Biochemist: The target is an archaeal RusA family crossover junction endodeoxyribonuclease: MAGREEENEQEDRDYEASPAEDIDHYLRPGENEDFIEFFVCGDPKPQGSTRSYYLKKIDRVVTIHGNKDTKKWQLRIATEAQHANEKRAISFYSPDPRFGYEVEAEFVFQRPKSLPKKINLNTKRPDVDKLVRTVLDGLAKVLIPDDSQVVSIITKKRYAVENESPGVRIAVRRLRQ

The starting minibinder is: SDYDEYGPNEYYLIEVDGKDYGLSVARKEEPEGEYYPYLVYLFSEDFELLLRAIIRAREGDMAEILAQAIMRYDAQQ

Predicted structure:
């Protein structure tokens, strides 16, 4: 059976919420309006030096920063959250301040070659709470309106198994009262 | 990624006129004539989405991609 796919026709100026189809309030098969899940690979491009571009067309200088790994990681999280949200028939984002959210973050680290294969929990730095902080910063304003609405966090820090890619699995569940 | 039509995202932390932004760029696999469509997101420093655009540029023409992203964002102001 053929799978469903998202249409990404929007070109410029579009934030999703467009077309009547999104107004129909119908979920796509397999979609839950109160749940979104995606994976963010932790395989960042190598950091280069800071460099500047003179953009002749607009007579402006643009600088691309090096050495901002945490911000770049957060940018990747925000981008993937936006991508996941755009694949939905109805956006996950809601401005209602009364909703609570549960955020699950499962961090998957590259396994050291010397580590016994039966050991899967990652008990080394960085601290899992610092890792969760960066996830929340990347999700704010993309999937949830404010971090204060996060009422539950489920998190785990482990090593990759087999050919699993390092990264973070993120799941966000809306909790209604 | 689940973007079958687009390759992997590339991520840039950029500064324009003293303000910091996040830029993510993914090239569509198939060209349209002489140019490739690029899916471009521009985020504020706090990761609010400021621009979502399809920008057409020659392969790897980062200067053109940046110029168009900035022009389109400016036009929204």
């Amino acid at each position: 059976m053929a799978g469903r796919e998202e249409e990404n026709e929007q070109e410029d100026r579009d934030y999703e919420a467009s077309p009547a189809e999104d107004i129909d309030h119908y979920l796509r098969p397999g979609e839950n309006e109160d749940f979104i899940e995606f994976f963010v690979c932790g395989d960042p491009k190598p950091q280069g030096s800071t460099r500047s571009y003179y953009l002749k067309k607009i007579d402006r200088v643009v600088t691309i920063h090096g050495n901002k790994d945490t911000k770049k990681w957060q940018l990747r999280i925000a981008t993937e959250a936006q991508h996941a949200n755009e694949k939905r028939a109805i956006s996950f984002y809601s401005p209602d301040p009364r909703f609570g959210y549960e955020v699950e973050a499962e961090f998957v680290f590259q396994r050291p070659k010397s580590l016994p294969k039966k050991i899967n929990l990652n008990t080394k730095r960085p601290d899992v709470d610092k890792l969760v902080r960066t996830v929340l910063d990347g999700l704010a304003k993309v999937l949830i309106p404010d971090d204060s609405q996060v009422v539950s966090i489920i998190t785990k820090k482990r090593y990759a198994v087999e050919n699993e890619s390092p990264g973070v699995r993120i799941a966000v569940r809306r909790l209604r009262q | 990624s689940d973007y079958d039509e687009y390759g992997p995202n590339e991520y840039y932390l950029i500064e324009v006129d003293g303000k910091d932004y996040g830029l993510s760029v993914a090239r569509k696999e198939e060209p349209e004539g002489e140019y490739y469509p690029y899916l471009v997101y521009l985020f504020s420093e706090d990761f609010e989405l400021l621009l979502r655009a399809i920008i057409r540029a020659r392969e790897g023409d980062m200067a053109e991609i940046l110029a168009q992203a900035i022009m389109r964002y400016d036009a929204q102001q």

Structural biologist: Every structure and outcome here is a computed prediction, with nothing measured in a lab.

Biochemist: What does M71E do in the binder's helix?

Structural biologist: It ranks about level with the starting design, which stays the parent, the best design so far. Methionine rests against target K57 and I58, while glutamate keeps the I58 contact and forms a salt bridge with K57. An exposed charge pair may gain little because water competes for both partners.

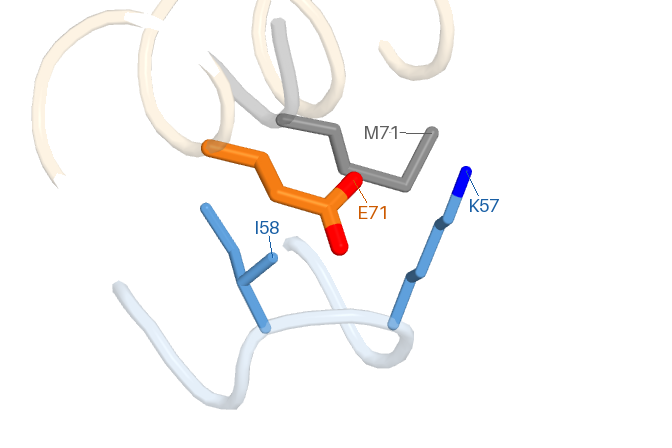
M71E beside target K57 and I58, with the old side chain gray, the new one orange and target residues blue. These views use one predicted model apiece and draw its polar contacts as dashes; only those that persist from model to model count as bonds in the text.

Biochemist: What about Y11N and D20Q, in the first and second strands?

Structural biologist: Predicted binding is far weaker, so both are dropped. In the parent, Y11 lies across target K72, L75, R76 and T79 and hydrogen-bonds to E80. Binder D20 hydrogen-bonds to target H65 and pairs with K68. The variant cannot be placed reliably, so its contacts are unknown; losing the ring, the charge or both could be responsible.

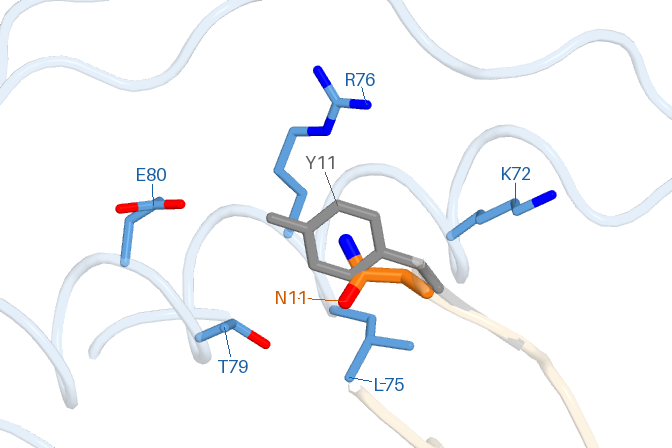
Y11N laid onto the parent's pose, with target K72, L75, R76, T79 and E80.

Biochemist: And N9T, in the loop before the first strand?

Structural biologist: It ranks higher and becomes the parent. Asparagine only grazes target T79, E80 and H83, whereas threonine settles against H83, which binder Y3 lets go. Its methyl group may suit the histidine ring.

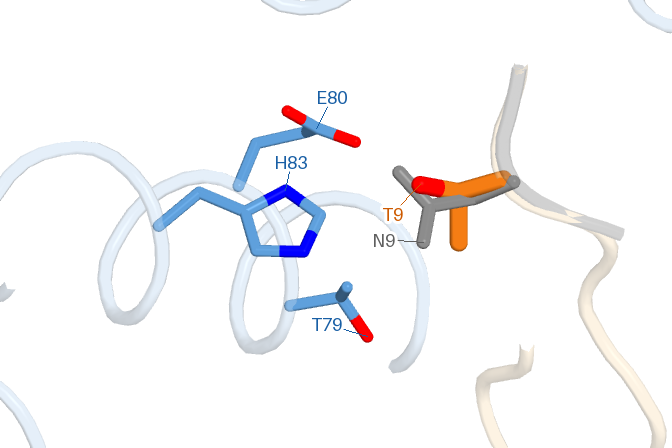
N9T with target T79, E80 and H83.

Biochemist: How do Y41F, in the third strand, and F47L, in the following loop, fare?

Structural biologist: The predicted effect is about neutral, and the parent stays. F41 still covers target T79, Q82, H83 and E86, without the hydrogen bond to E86. L47 keeps target Q74, L75 and A78 but loses K71. Hydrophobic coverage of this helix seems to matter more than the hydroxyl.

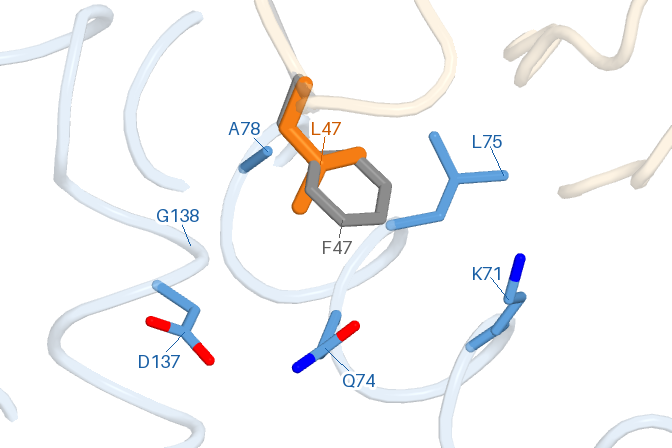
F47L with target K71, Q74, L75 and A78.

Biochemist: Suppose the helix takes A67E and R72E.

Structural biologist: The ranking hardly moves, so neither is kept. A67 touches target L55; glutamate also reaches K57 and I58 and hydrogen-bonds to the K57 backbone. However, binder R72's salt bridges to target E9 and D14 disappear, as does binder E64's to K57. The gains and losses may cancel.

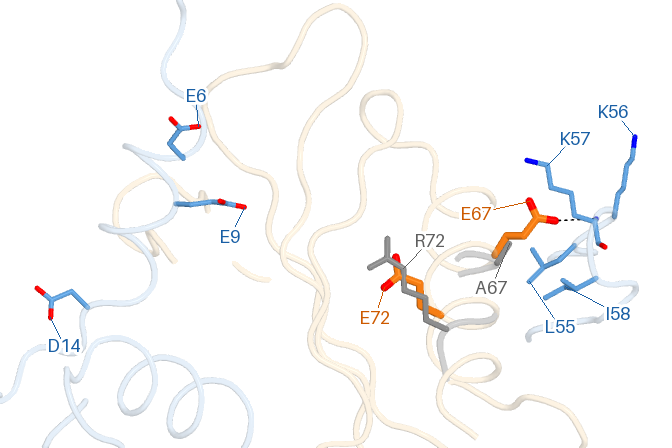
A67E and R72E with target E9, D14, L55, K57 and I58.

Biochemist: What happens with I14N in the first strand and Q76K near the helix's end?

Structural biologist: That variant ranks far lower and is discarded. I14 sits against target V62 and I64, but asparagine finds no lasting contact. Binder position 76 trades target E16 for a glancing touch on D12. The pose shifts, binder Y12 leaves target I64, and binder L13 loses its backbone hydrogen bond to target H65. A polar group in a hydrophobic patch plausibly disrupts the strand pairing, though Q76K may contribute.

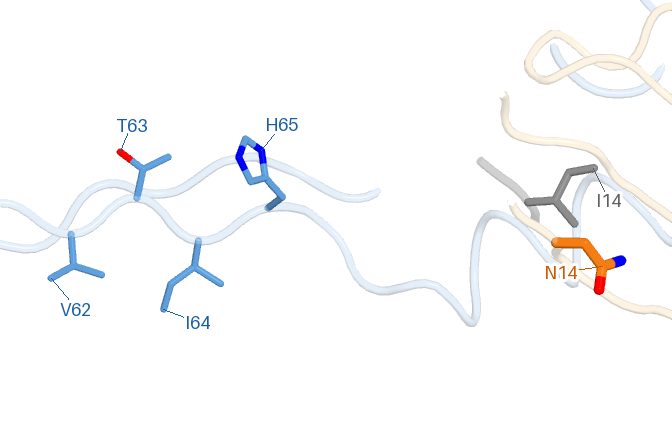
I14N with target V62, T63, I64 and H65.

Biochemist: And Y3N in the opening loop, with L51I in the fourth strand?

Structural biologist: Predicted affinity is essentially unchanged, and the parent stands. Y3 only brushes target K87, and L51 touches target E16. Neither replacement holds a contact, so these interactions look dispensable in this parent.

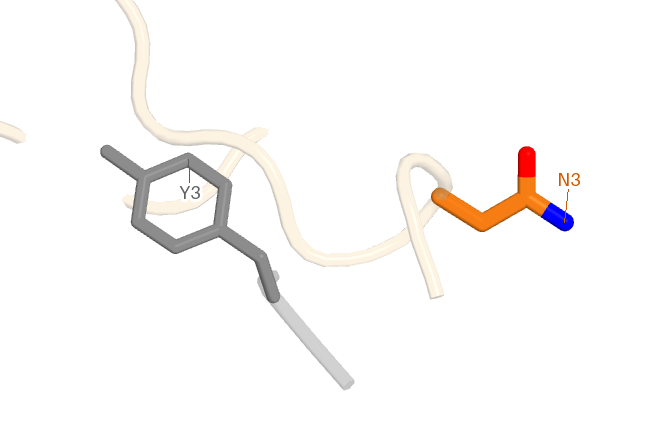
Y3N, with the parent binder laid onto the new pose and no target residue close enough to draw.

Biochemist: What about Y41T with L51Y?

Structural biologist: The predicted effect is strongly negative, so neither carries forward. Threonine gives up Y41's hold on target T79, Q82, H83 and E86, and binder Y51 has no steady partner. Since position 51 loses target E16 harmlessly in the previous variant, the missing ring at 41 is the likelier cause, although a bulky Y51 could also hurt.

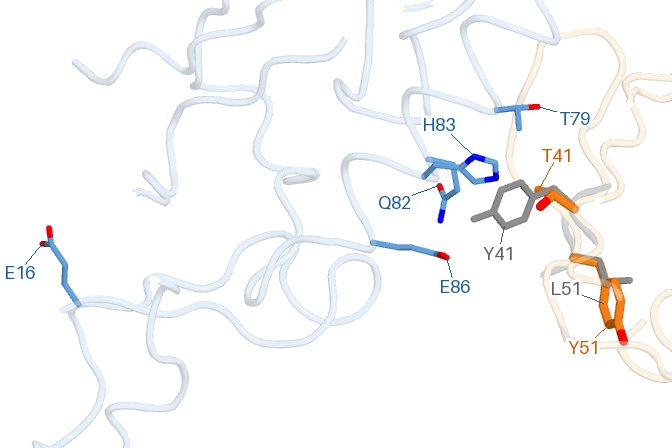
Y41T and L51Y with target E16, T79, Q82, H83 and E86.

Biochemist: How does L13I, in the first strand, do together with M71E?

Structural biologist: Predicted binding is far stronger, making this the new parent. Isoleucine keeps the backbone bond to target H65 and the contacts with K71, K72 and L75, while its packing moves from H65 to K68. Binder E71 pairs with target K57, binder D20 with target K68, and binder Y3 returns to target H83. M71E alone is neutral in the starting design, which points to L13I, perhaps because beta-branched residues favor strands.

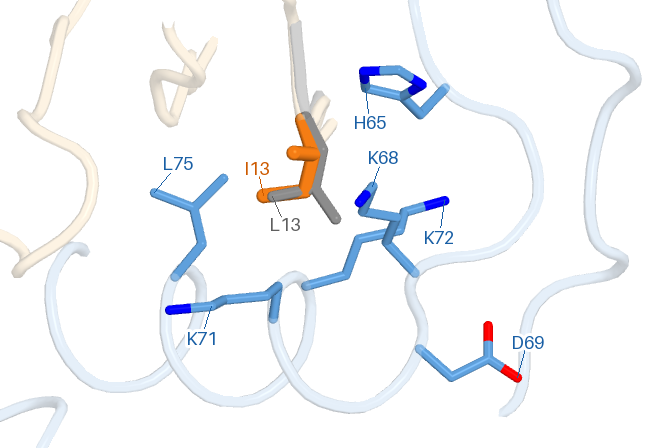
L13I with target H65, K68, K71, K72 and L75.

Biochemist: What do the strand changes Y12V and Y41H give?

Structural biologist: A lower rank, so the parent remains. Valine still touches target I64, as Y12 does. H41 keeps its contact and hydrogen bond with target E86 but loses T79, Q82 and H83. The smaller, more polar ring may cover too little, though Y12V could share the blame.

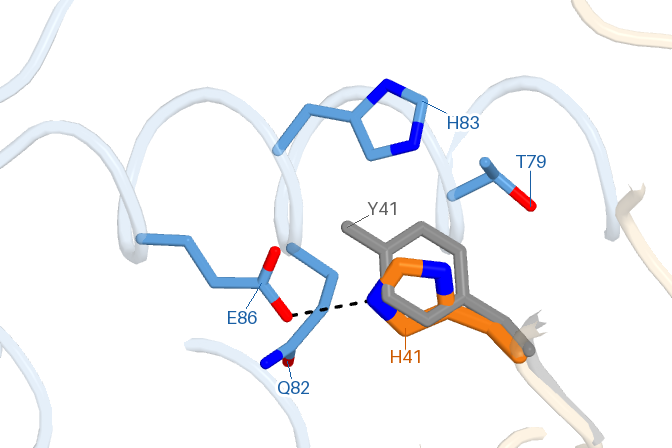
Y41H with target T79, Q82, H83 and E86.

Biochemist: And E5L in the opening loop, with I13L?

Structural biologist: Predicted affinity is much lower, and both are set aside. Binder position 5 has no stable target contact either way. Leucine at 13 keeps all of isoleucine's partners and also leans on target H65, so the contacts don't explain the drop. It fits a strand preference for isoleucine, without clearing E5L.

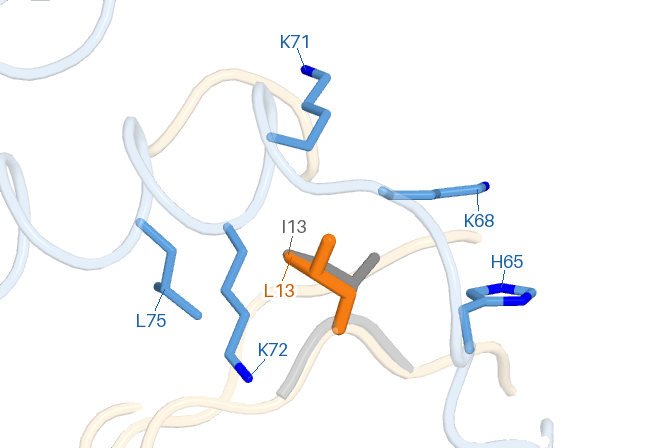
I13L with target H65, K68, K71, K72 and L75.

Biochemist: What does S24N do in the second strand?

Structural biologist: Its predicted effect is negative, so serine stays. Both residues touch and hydrogen-bond to target T79. Binder Y41 loses T79, although new contacts appear elsewhere. Asparagine may be too large here, but the contacts don't settle it.

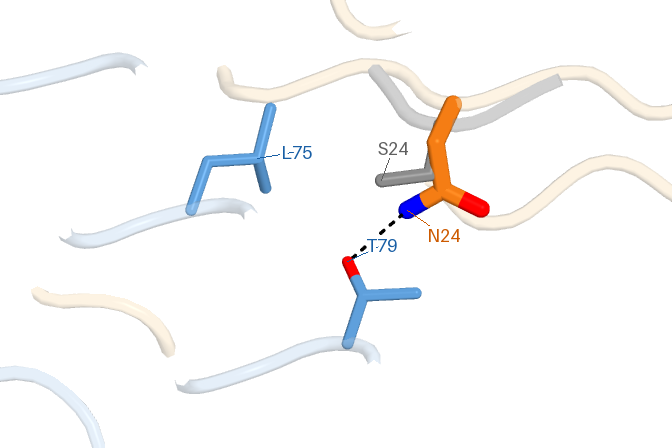
S24N with target L75 and T79.

Biochemist: How about L49V in a loop and I70T in the helix?

Structural biologist: Together they rank far lower and are dropped. V49 still meets target Q82, and T70 keeps target I58 while adding R60. Elsewhere, binder Y41, F47 and E48 lose target T79, K71 and K141, respectively. Reduced hydrophobic bulk may loosen the fit, but I can't separate the two changes.

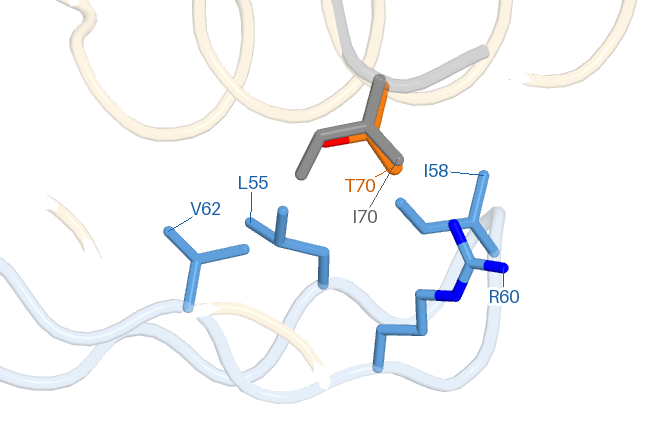
I70T with target L55, I58, R60 and V62.

Biochemist: What about V25I in the second strand and A69V in the helix?

Structural biologist: Predicted affinity is higher, and this becomes the parent. Neither position has a steady target contact before or after, so direct contacts don't account for it. The larger side chains might fill out the binder's own core.

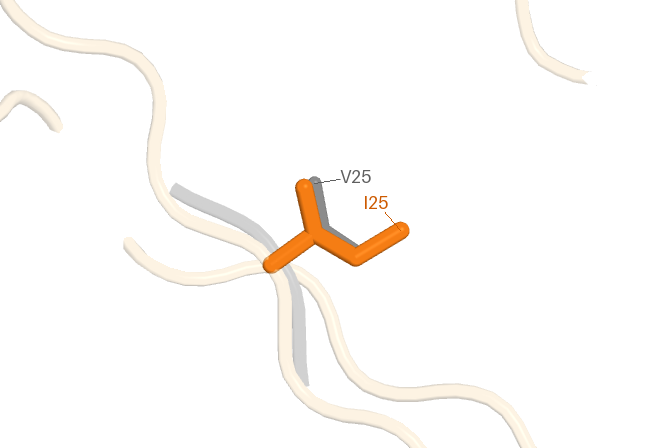
V25I, with no target residue close enough to draw.

Biochemist: And D17N, in the loop after the first strand?

Structural biologist: It ranks about the same and isn't kept. Aspartate forms a salt bridge with target R60, which asparagine merely skims. That bridge appears to add little, perhaps because binder D74 also pairs with R60.

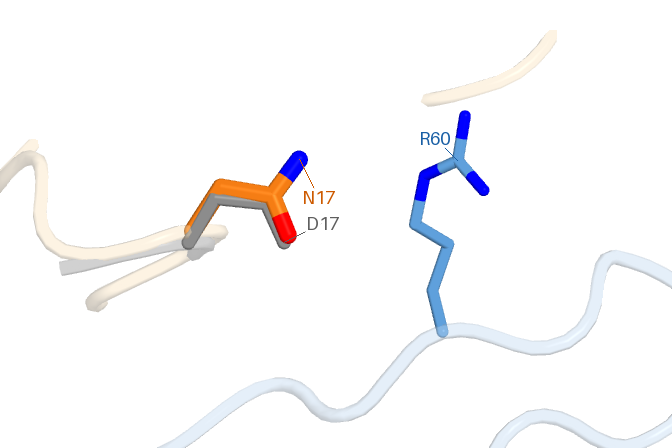
D17N with target R60.

Biochemist: What happens when I13L is combined with F47L?

Structural biologist: Predicted binding is much weaker, so the parent is retained. L13 again keeps isoleucine's partners and adds packing against target H65, while L47 loses target K71. F47L is tolerated alongside Y41F, and both variants carrying I13L fall sharply, so position 13 is the likelier cause, although it is never changed alone.

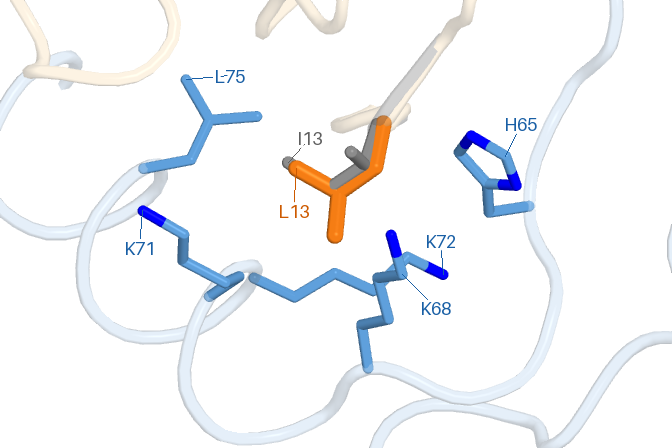
I13L with target H65, K68, K71, K72 and L75.

Biochemist: Which design is best overall?

Structural biologist: The one carrying N9T, L13I, V25I, A69V and M71E, which ranks far above the start and has a confidently predicted interface: SDYDEYGPTEYYIIEVDGKDYGLSIARKEEPEGEYYPYLVYLFSEDFELLLRAIIRAREGDMAEILAQVIERYDAQQ

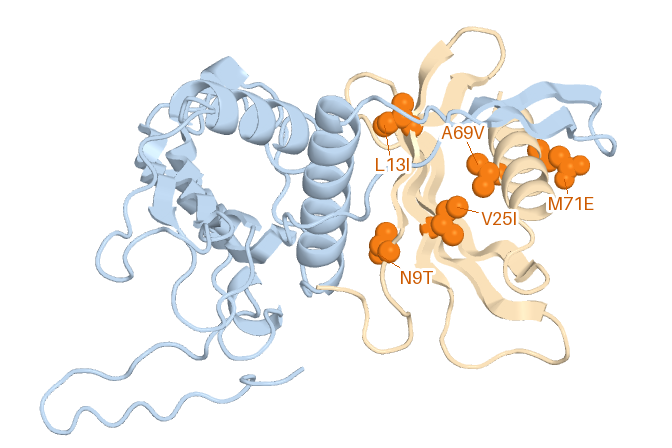
The final complex, with the target pale blue, the binder pale orange and side chains that differ from the start as orange spheres.

Biochemist: So what does this target want from a binder?

Structural biologist: The predictions favor a strand that pairs with the backbone of target T63 and H65 through binder positions 15 and 13. Isoleucine appears preferable to leucine at 13, and a hydrophobic residue at 14 suits target V62 and I64.

Along the target helix from K71 to E86, they favor broad side chains on the binder: aromatic rings at 11 and 43, tyrosine or phenylalanine at 41, and phenylalanine or leucine at 47. Small residues fit alongside, with binder S24 against target T79 and threonine preferred to asparagine at binder position 9. The best design also keeps hydrophobic bulk at binder positions 49 and 70, and adds some at 25 and 69, away from the interface.

Adding a salt bridge at binder position 71 or removing one at 17 makes little predicted difference. The predictions argue against asparagine at 24 and, with less certainty because those changes come in pairs, against smaller or more polar residues at 11, 14, 41, 49 and 70.